User: A tryptophan sits among phenylalanines and a tyrosine on the mostly helical site of this target, a primase C-terminal domain-containing protein from Enterobacteriaceae.

The target sequence: KKEVRKSIVAEGRNTALFDNLRFYAYSIIFKYQKNDDFCGFMSALEEEAENINDSFEDQLSFKEINHTIRSISSWVWGTFDSDTFSEIQSNRAKK

The starting binder, a nanobody: QVQLVESGGGLVQPGGSLRLSCAASGFTFSSAFMNWYRQVPGQGLEWVTSIDDGGNTNYADSVKGRFTVSRDNPKSTVSLQMNSLKPEDTGVYYCMAIIPGGDIEIHWGQGTQVTVSS

In silico complex, binder last:
């Protein structure tokens, strides 16, 4: 991301898609990970990406959207770990 | 070692306000993506808000317009201002850091209780 530019209005549709979709991914990831349901996670991201794209006057192509979906899903699924949170809850009960 | 310590929770009446704080240590705070999650007993973990390293924010629909997340990089803190609190906001609020690097790390705080009740 370019730190030397004001990006809110001047960021392209790809940047807006990426930012909104990754925040959405954060909001739903643990729901899908607890059931080991990557396919459901992907479907939810695809649906949300289409909703975001529909809000643009000049919509992104399927290829552009799909690239963003795959990048976010792979990274978030591989990084987030619901088992670690379960251990935190257990340790909190002991405190 | 990475530490995240939440504070500021408590009992408040509906319509009231609270300000939560998360003090961070053991990593480069200015590069981390900071998050607030909450859990109602017997229910799953619900995302509340995030603030990235550039200061970009996003909020769950249920809290938009009422909650404001902010970060103070010199003090290594992230804060959550909660206004117009409702009983459904009751829960344990957790600070979580996503630390970028070769191996991306996720770290959680211990949580702070927020109770909105008459």
């Amino acid at each position: 991301k370019k730190e030397v530019r004001k990006s809110i209005v001047a960021e392209g549709r790809n940047t807006a898609l990426f930012d909104n979709l990754r925040f959405y991914a954060y909001s739903i990831i643990f729901k899908y990970q607890k059931n080991d349901d990557f396919c459901g996670f992907m479907s939810a991201l695809e649906e949300e990406a289409e909703n975001i794209n529909d809000s643009f006057e000049d919509q992104l192509s399927f290829k552009e959207i799909n690239h963003t979906i795959r990048s976010i899903s792979s990274w978030v699924w591989g990084t987030f770990d619901s088992d670690t949170f379960s251990e935190i809850q257990s340790n909190r009960a002991k405190k | 070692q990475v530490q995240l310590v939440e504070s500021g929770g408590g009992l408040v009446q509906p319509g009231g306000s609270l300000r939560l704080s998360c003090a961070a240590s053991g990593f480069t705070f200015s590069s981390a993506f900071m998050n607030w999650y909450r859990q109602v007993p017997g229910q799953g973990l619900e995302w509340v808000t995030s603030i990235d390293d550039g200061g970009n924010t996003n909020y769950a629909d249920s809290v938009k317009g009422r909650f404001t997340v902010s970060r103070d990089n010199p003090k290594s803190t992230v804060s959550l201002q909660m206004n117009s609190l409702k009983p459904e906001d009751t829960g344990v609020y957790y600070c979580m850091a996503i630390i970028p690097g070769g191996d991306i790390e996720i770290h959680w705080g211990q949580g702070t209780q927020v109770t909105v009740s008459s």

How should I read the trials?

Model: Every structure and every shift in binding is computed, not measured. Each trial is compared with the template, the best design so far. Numbering runs sequentially along each chain, without an antibody scheme. All changes are in the binder, whose starting interface uses CDR2, CDR3 and framework residues.

User: Can you tell me whether D52N damages the interface?

Model: Yes, predicted binding suffers. D52, in CDR2, forms a salt bridge with target R22, though it also lies near the like-charged target D19. The variant has no reliable pose. Neutral asparagine cannot keep the bridge, which may matter in this arrangement.

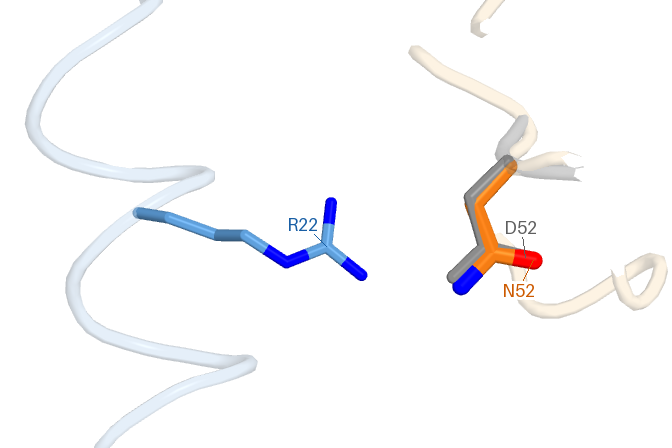
D52N laid onto the earlier pose beside target R22, with the old side chain gray, the new one orange and target residues blue. These views use one predicted model apiece and draw its polar contacts as dashes; only those that persist from model to model count as bonds in the text.

User: Is it true that I98V would leave binding unaffected?

Model: No, predicted binding drops sharply. I98, in CDR3, rests against target Y26, W75 and F80. Valine is one carbon shorter and may fill that aromatic patch poorly, but no dependable pose emerges to show it.

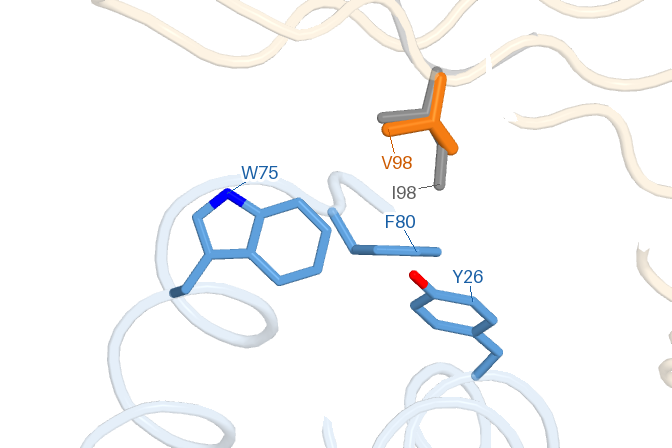
I98V laid onto the earlier pose, with target Y26, W75 and F80.

User: What is the expected outcome of D52N + I104P?

Model: Probably diminished binding. Besides removing the charge that pairs with target R22, this replaces a CDR3 isoleucine lying against target W75 and T79. The pose is uncertain, and since D52N alone also falls short, proline's effect is unclear.

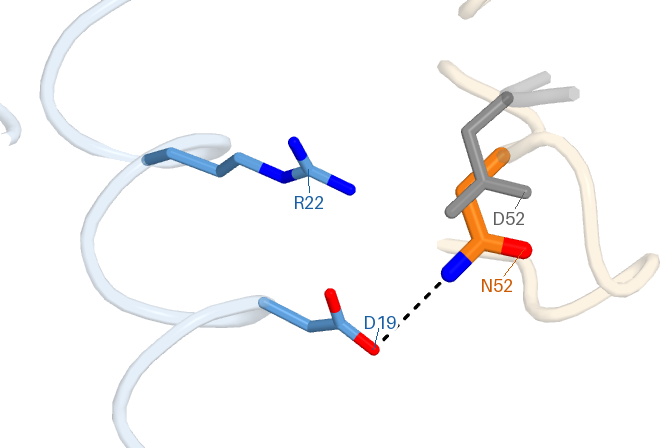
D52N with target D19 and R22.

User: Does N56S + G101R damage the interface?

Model: Yes, predicted binding suffers badly, and the pose becomes unreliable. N56, in CDR2, only grazes target F23, and G101, in CDR3, has no lasting contact, so the old contacts explain little. Losing glycine's flexibility could disturb the loop, but neither change is isolated.

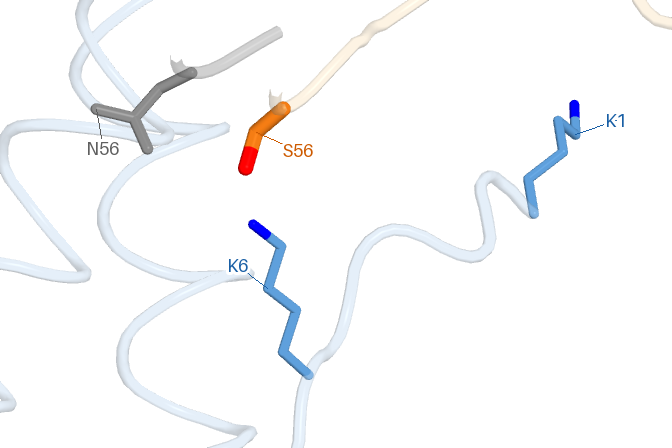
N56S with target K1 and K6.

User: Would I98D + I104P leave binding unaffected?

Model: No, predicted binding rises, and this becomes the template. The pose shifts. Position 98 gives up target W75 and F80, but as aspartate it forms a salt bridge with R22 and a hydrogen bond to Y26, which it still lies against. P104 keeps target W75 and exchanges T79 for F18 and R22.

Elsewhere, binder F33 gains target D19 and F23, and binder M96 gains Y26. Binder Q39 loses its hydrogen bond to target Q89, binder W47 leaves Y26, and binder D52 no longer crowds D19. Pairing the arginine from CDR3 plausibly helps, though the two changes share the credit.

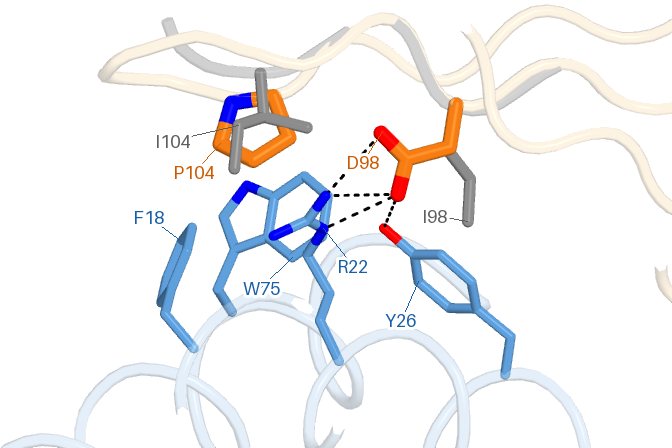
I98D + I104P, with the old binder laid onto the new pose, and target F18, R22, Y26 and W75.

User: What is the expected outcome of D52N + I99A?

Model: Probably improved binding, and both changes join the template. Position 52 now touches just target F23, as either residue, while position 99, in CDR3, has no steady contact before or after. The contacts don't explain the gain. With binder D98 pairing with target R22, the charge at 52 may have become dispensable.

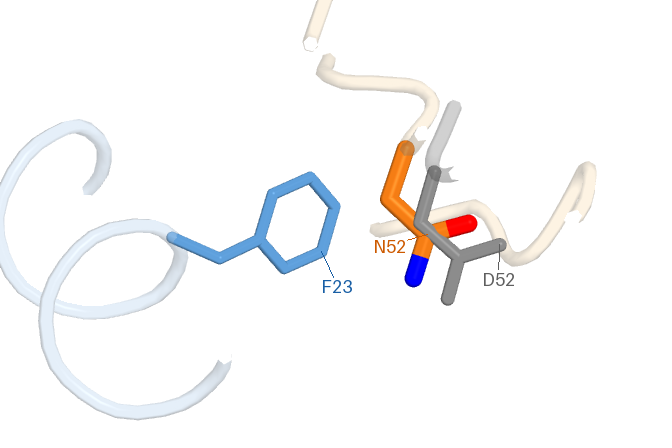
D52N with target F23.

User: Does D98M + I106T harm the interface?

Model: Yes, predicted binding suffers greatly. Methionine touches target D19, R22, F23 and Y26 but supplies neither the salt bridge nor the hydrogen bond. In CDR3, I106 covers target W75, T79 and F80, whereas threonine meets Y26 and F80. The pose shifts, taking binder M96 off target F80 and binder W108 off F30. Nonpolar contact seems a poor substitute for the charge pair, though either change could be responsible.

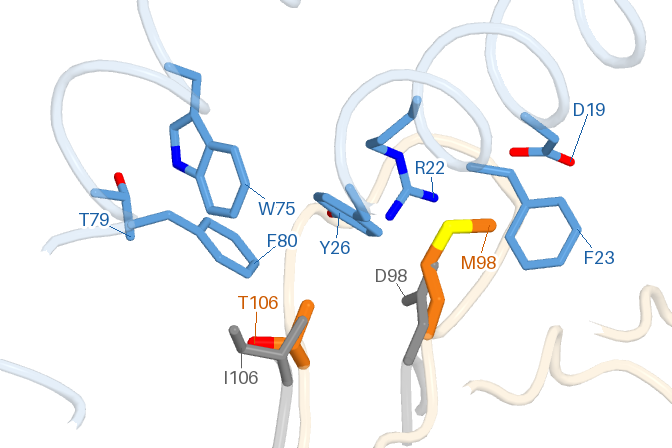
D98M + I106T with target D19, R22, F23, Y26, W75, T79 and F80.

User: Is binding unaffected by N52Q + D98M?

Model: No, predicted binding drops steeply, with no trustworthy pose. Glutamine lengthens the side chain beside target F23, and methionine again removes the partner of target R22 and Y26. A second large loss with D98M suggests the aspartate matters, without isolating it.

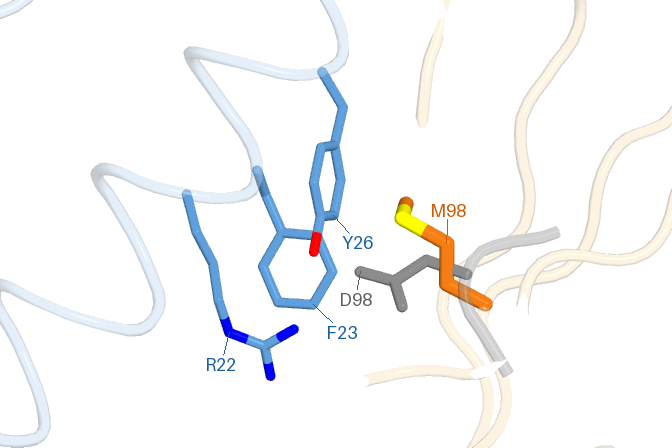
D98M with target R22, F23 and Y26.

User: What is expected from N56S + I106T?

Model: Probably diminished binding. Serine brushes target F23 as lightly as asparagine does. T106 keeps target W75 and F80 but loses T79. A smaller, more polar side chain may cover this greasy patch less well, although N56S could contribute.

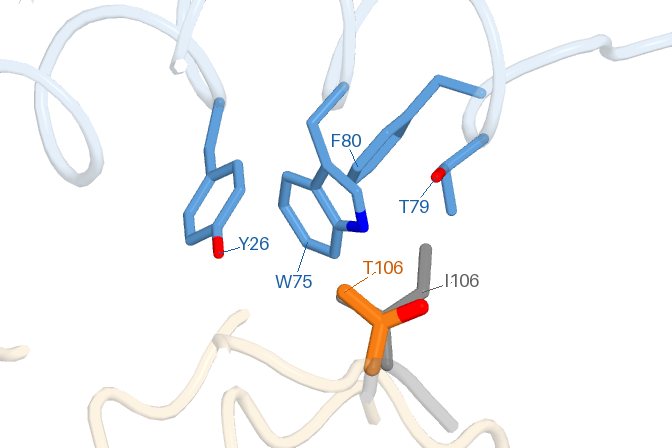
I106T with target Y26, W75, T79 and F80.

User: Does S50F + N52Y damage the interface?

Model: Yes, predicted binding suffers. Both CDR2 positions stay against target F23, and tyrosine also reaches target R5, but binder F33 loses target D19. Two new rings may crowd their neighbor.

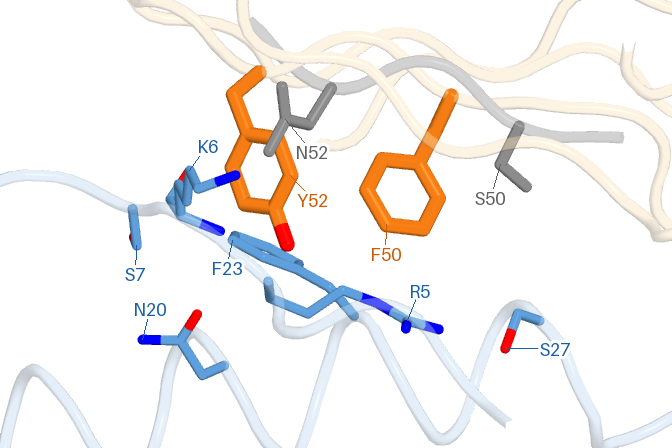
S50F + N52Y with target R5, K6, S7, N20, F23 and S27.

User: Would S50T leave binding unaffected?

Model: No, predicted binding drops sharply. Threonine adds only a methyl group and touches target F23 just as serine does, so the contacts don't account for the loss. Branching next to the backbone may fit poorly here.

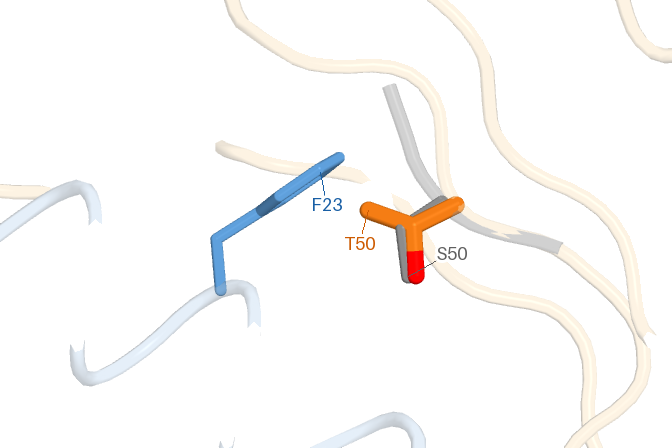
S50T with target F23.

User: What is the expected outcome of F33H + S50F?

Model: Probably unchanged binding, so the template stays. F33, in CDR1, spans target D19, R22 and F23, while histidine keeps only F23. Position 50 still touches that residue, and binder N52 loses it. The larger residue at 50 might offset the smaller ring at 33, so bulk at 50 is not always costly.

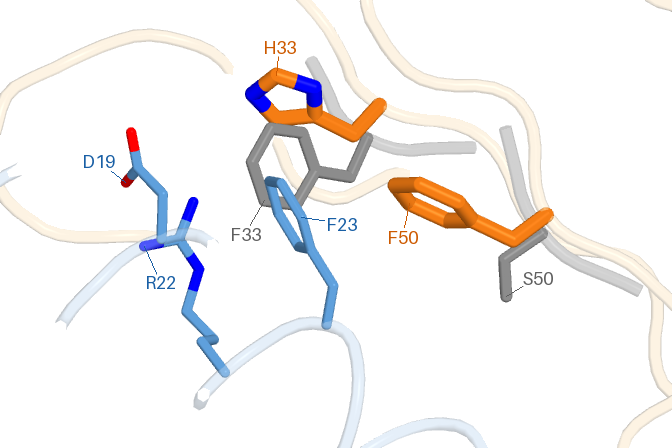
F33H + S50F with target D19, R22 and F23.

User: Does N52V + I106S harm the interface?

Model: Yes, predicted binding suffers heavily. Valine adds target D19 to its F23 contact. Serine hydrogen-bonds to the backbone of target T79 but abandons W75 and F80. The pose shifts, with binder F33 exchanging target D19 for Y26 and binder G109 losing its bond to Q89. The new hydrogen bonds apparently cannot repay the lost packing, though valine may share the blame.

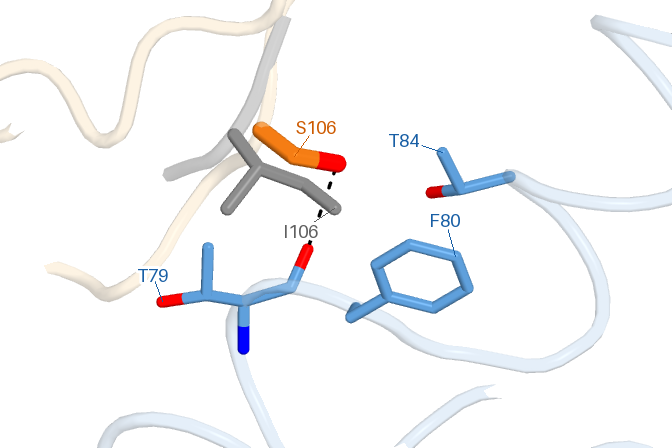
I106S, with the old binder laid onto the new pose, and target T79, F80 and T84.

User: Is binding unaffected by F33Y + P104R?

Model: No, predicted binding drops. Tyrosine keeps target D19, R22 and F23. Arginine stays on target W75, as proline does, and adds a hydrogen bond to target S71. Nothing in these contacts explains the decline, though losing proline's rigidity or accommodating a hydroxyl could be costly.

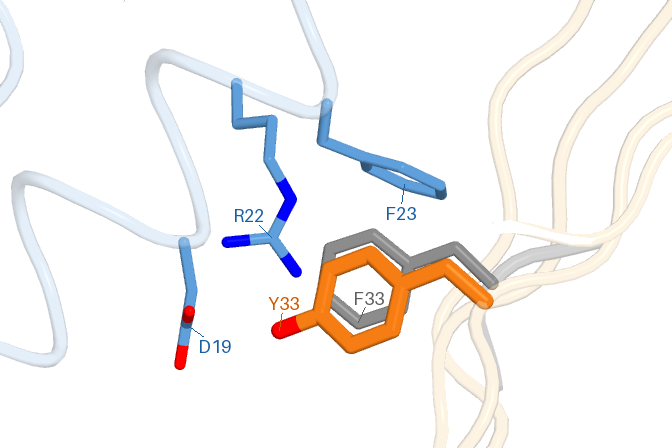
F33Y with target D19, R22 and F23.

User: What is expected from S50K + D98E?

Model: Probably much weaker binding. Lysine still touches target F23, and glutamate retains the salt bridge to target R22 and the hydrogen bond to Y26. The contacts leave the loss unexplained. A charge against a phenyl ring may be unwelcome, or the longer acid may be strained.

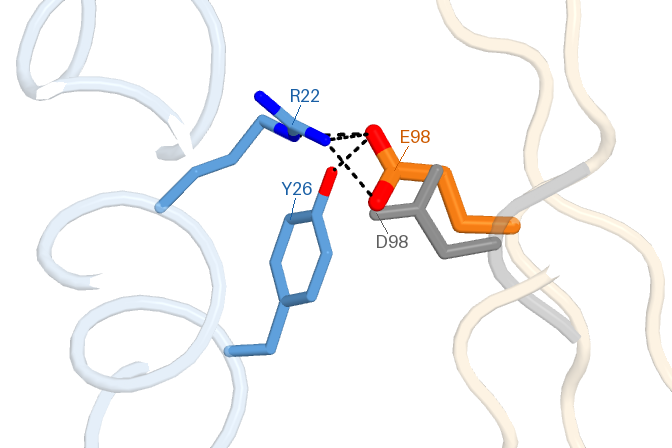
D98E with target R22 and Y26.

User: Does P100F damage the interface?

Model: No, predicted binding benefits, and this becomes the template. P100, in CDR3, has no steady contact, whereas phenylalanine settles against target F18. As the only change it earns the credit, probably by burying more nonpolar surface between the two rings.

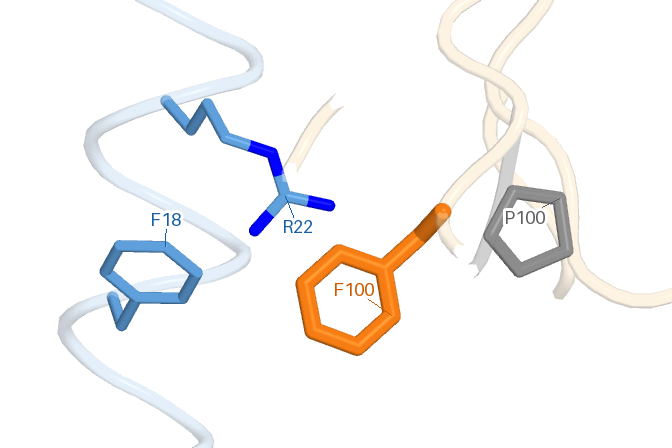
P100F with target F18 and R22.

User: Would F33Y alone leave binding unaffected?

Model: No, predicted binding falls steeply. Tyrosine keeps target D19 and F23 but this time loses R22. Both variants carrying it fall short, with or without that contact, so the hydroxyl itself may suit this spot poorly.

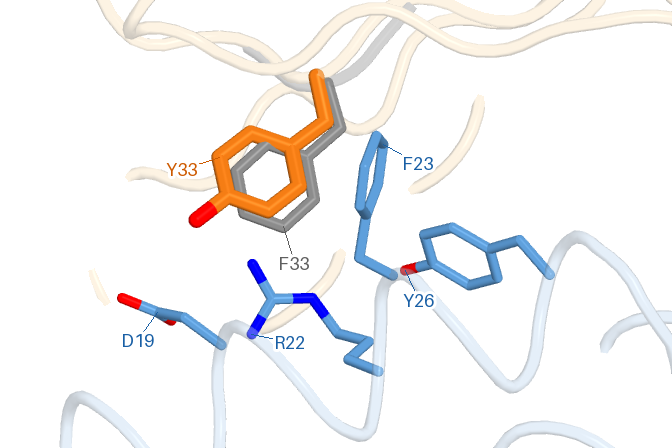
F33Y with target D19, R22, F23 and Y26.

User: What is the expected outcome of N52W + I106W?

Model: Probably greatly diminished binding. W52 reaches target R5 and N20 as well as F23. W106 keeps target W75, T79 and F80 but loses Y26, which isoleucine touches in this template. Binder Y37 gains target F80, yet binder F33 loses R22 and binder F100 loses F18. The bulky rings may displace useful contacts, though their effects can't be separated.

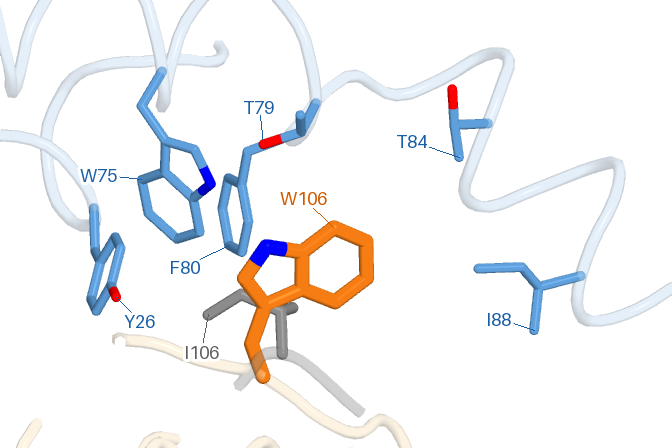
I106W with target Y26, W75, T79, F80, T84 and I88.

User: Which design comes out best?

Model: The one carrying D52N + I98D + I99A + P100F + I104P. It has a confidently modelled interface and is predicted to bind far better than the start.

Its sequence: QVQLVESGGGLVQPGGSLRLSCAASGFTFSSAFMNWYRQVPGQGLEWVTSINDGGNTNYADSVKGRFTVSRDNPKSTVSLQMNSLKPEDTGVYYCMADAFGGDPEIHWGQGTQVTVSS

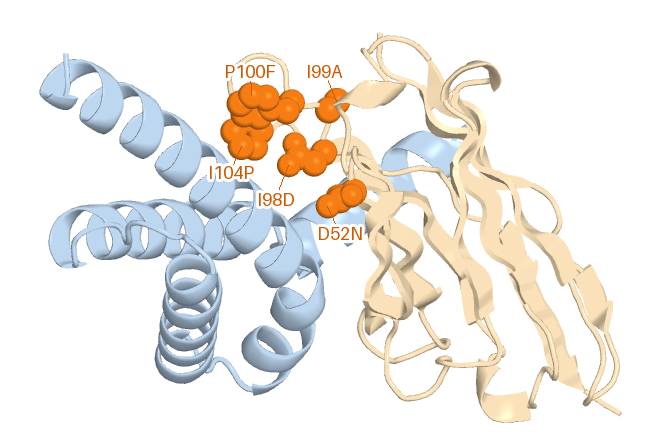
The whole final complex, with the target pale blue, the binder pale orange and side chains that differ from the start as orange spheres.

User: What does this target want from a binder?

Model: The predictions favor one well-placed charge surrounded by nonpolar packing. In CDR3, that means aspartate at 98 for target R22 and Y26, phenylalanine at 100 for F18, proline at 104 against F18, R22 and W75, and isoleucine at 106 across Y26, W75, T79 and F80. Around target F23, they favor phenylalanine at binder 33, serine at 50 and, once D98 is present, asparagine at 52.

Binder Y37, L45, Y94, M96 and W108, never varied, cover target Y26, F30, F80 and F85, while the backbone at binder 108 and 109 bonds to target Q89 and R92.

The predictions disfavor tyrosine at 33 and threonine at 50. On the weaker evidence of paired changes, they also disfavor methionine at 98, large rings at 52, and small polar residues or tryptophan at 106. Extra contacts alone do not ensure better predicted binding.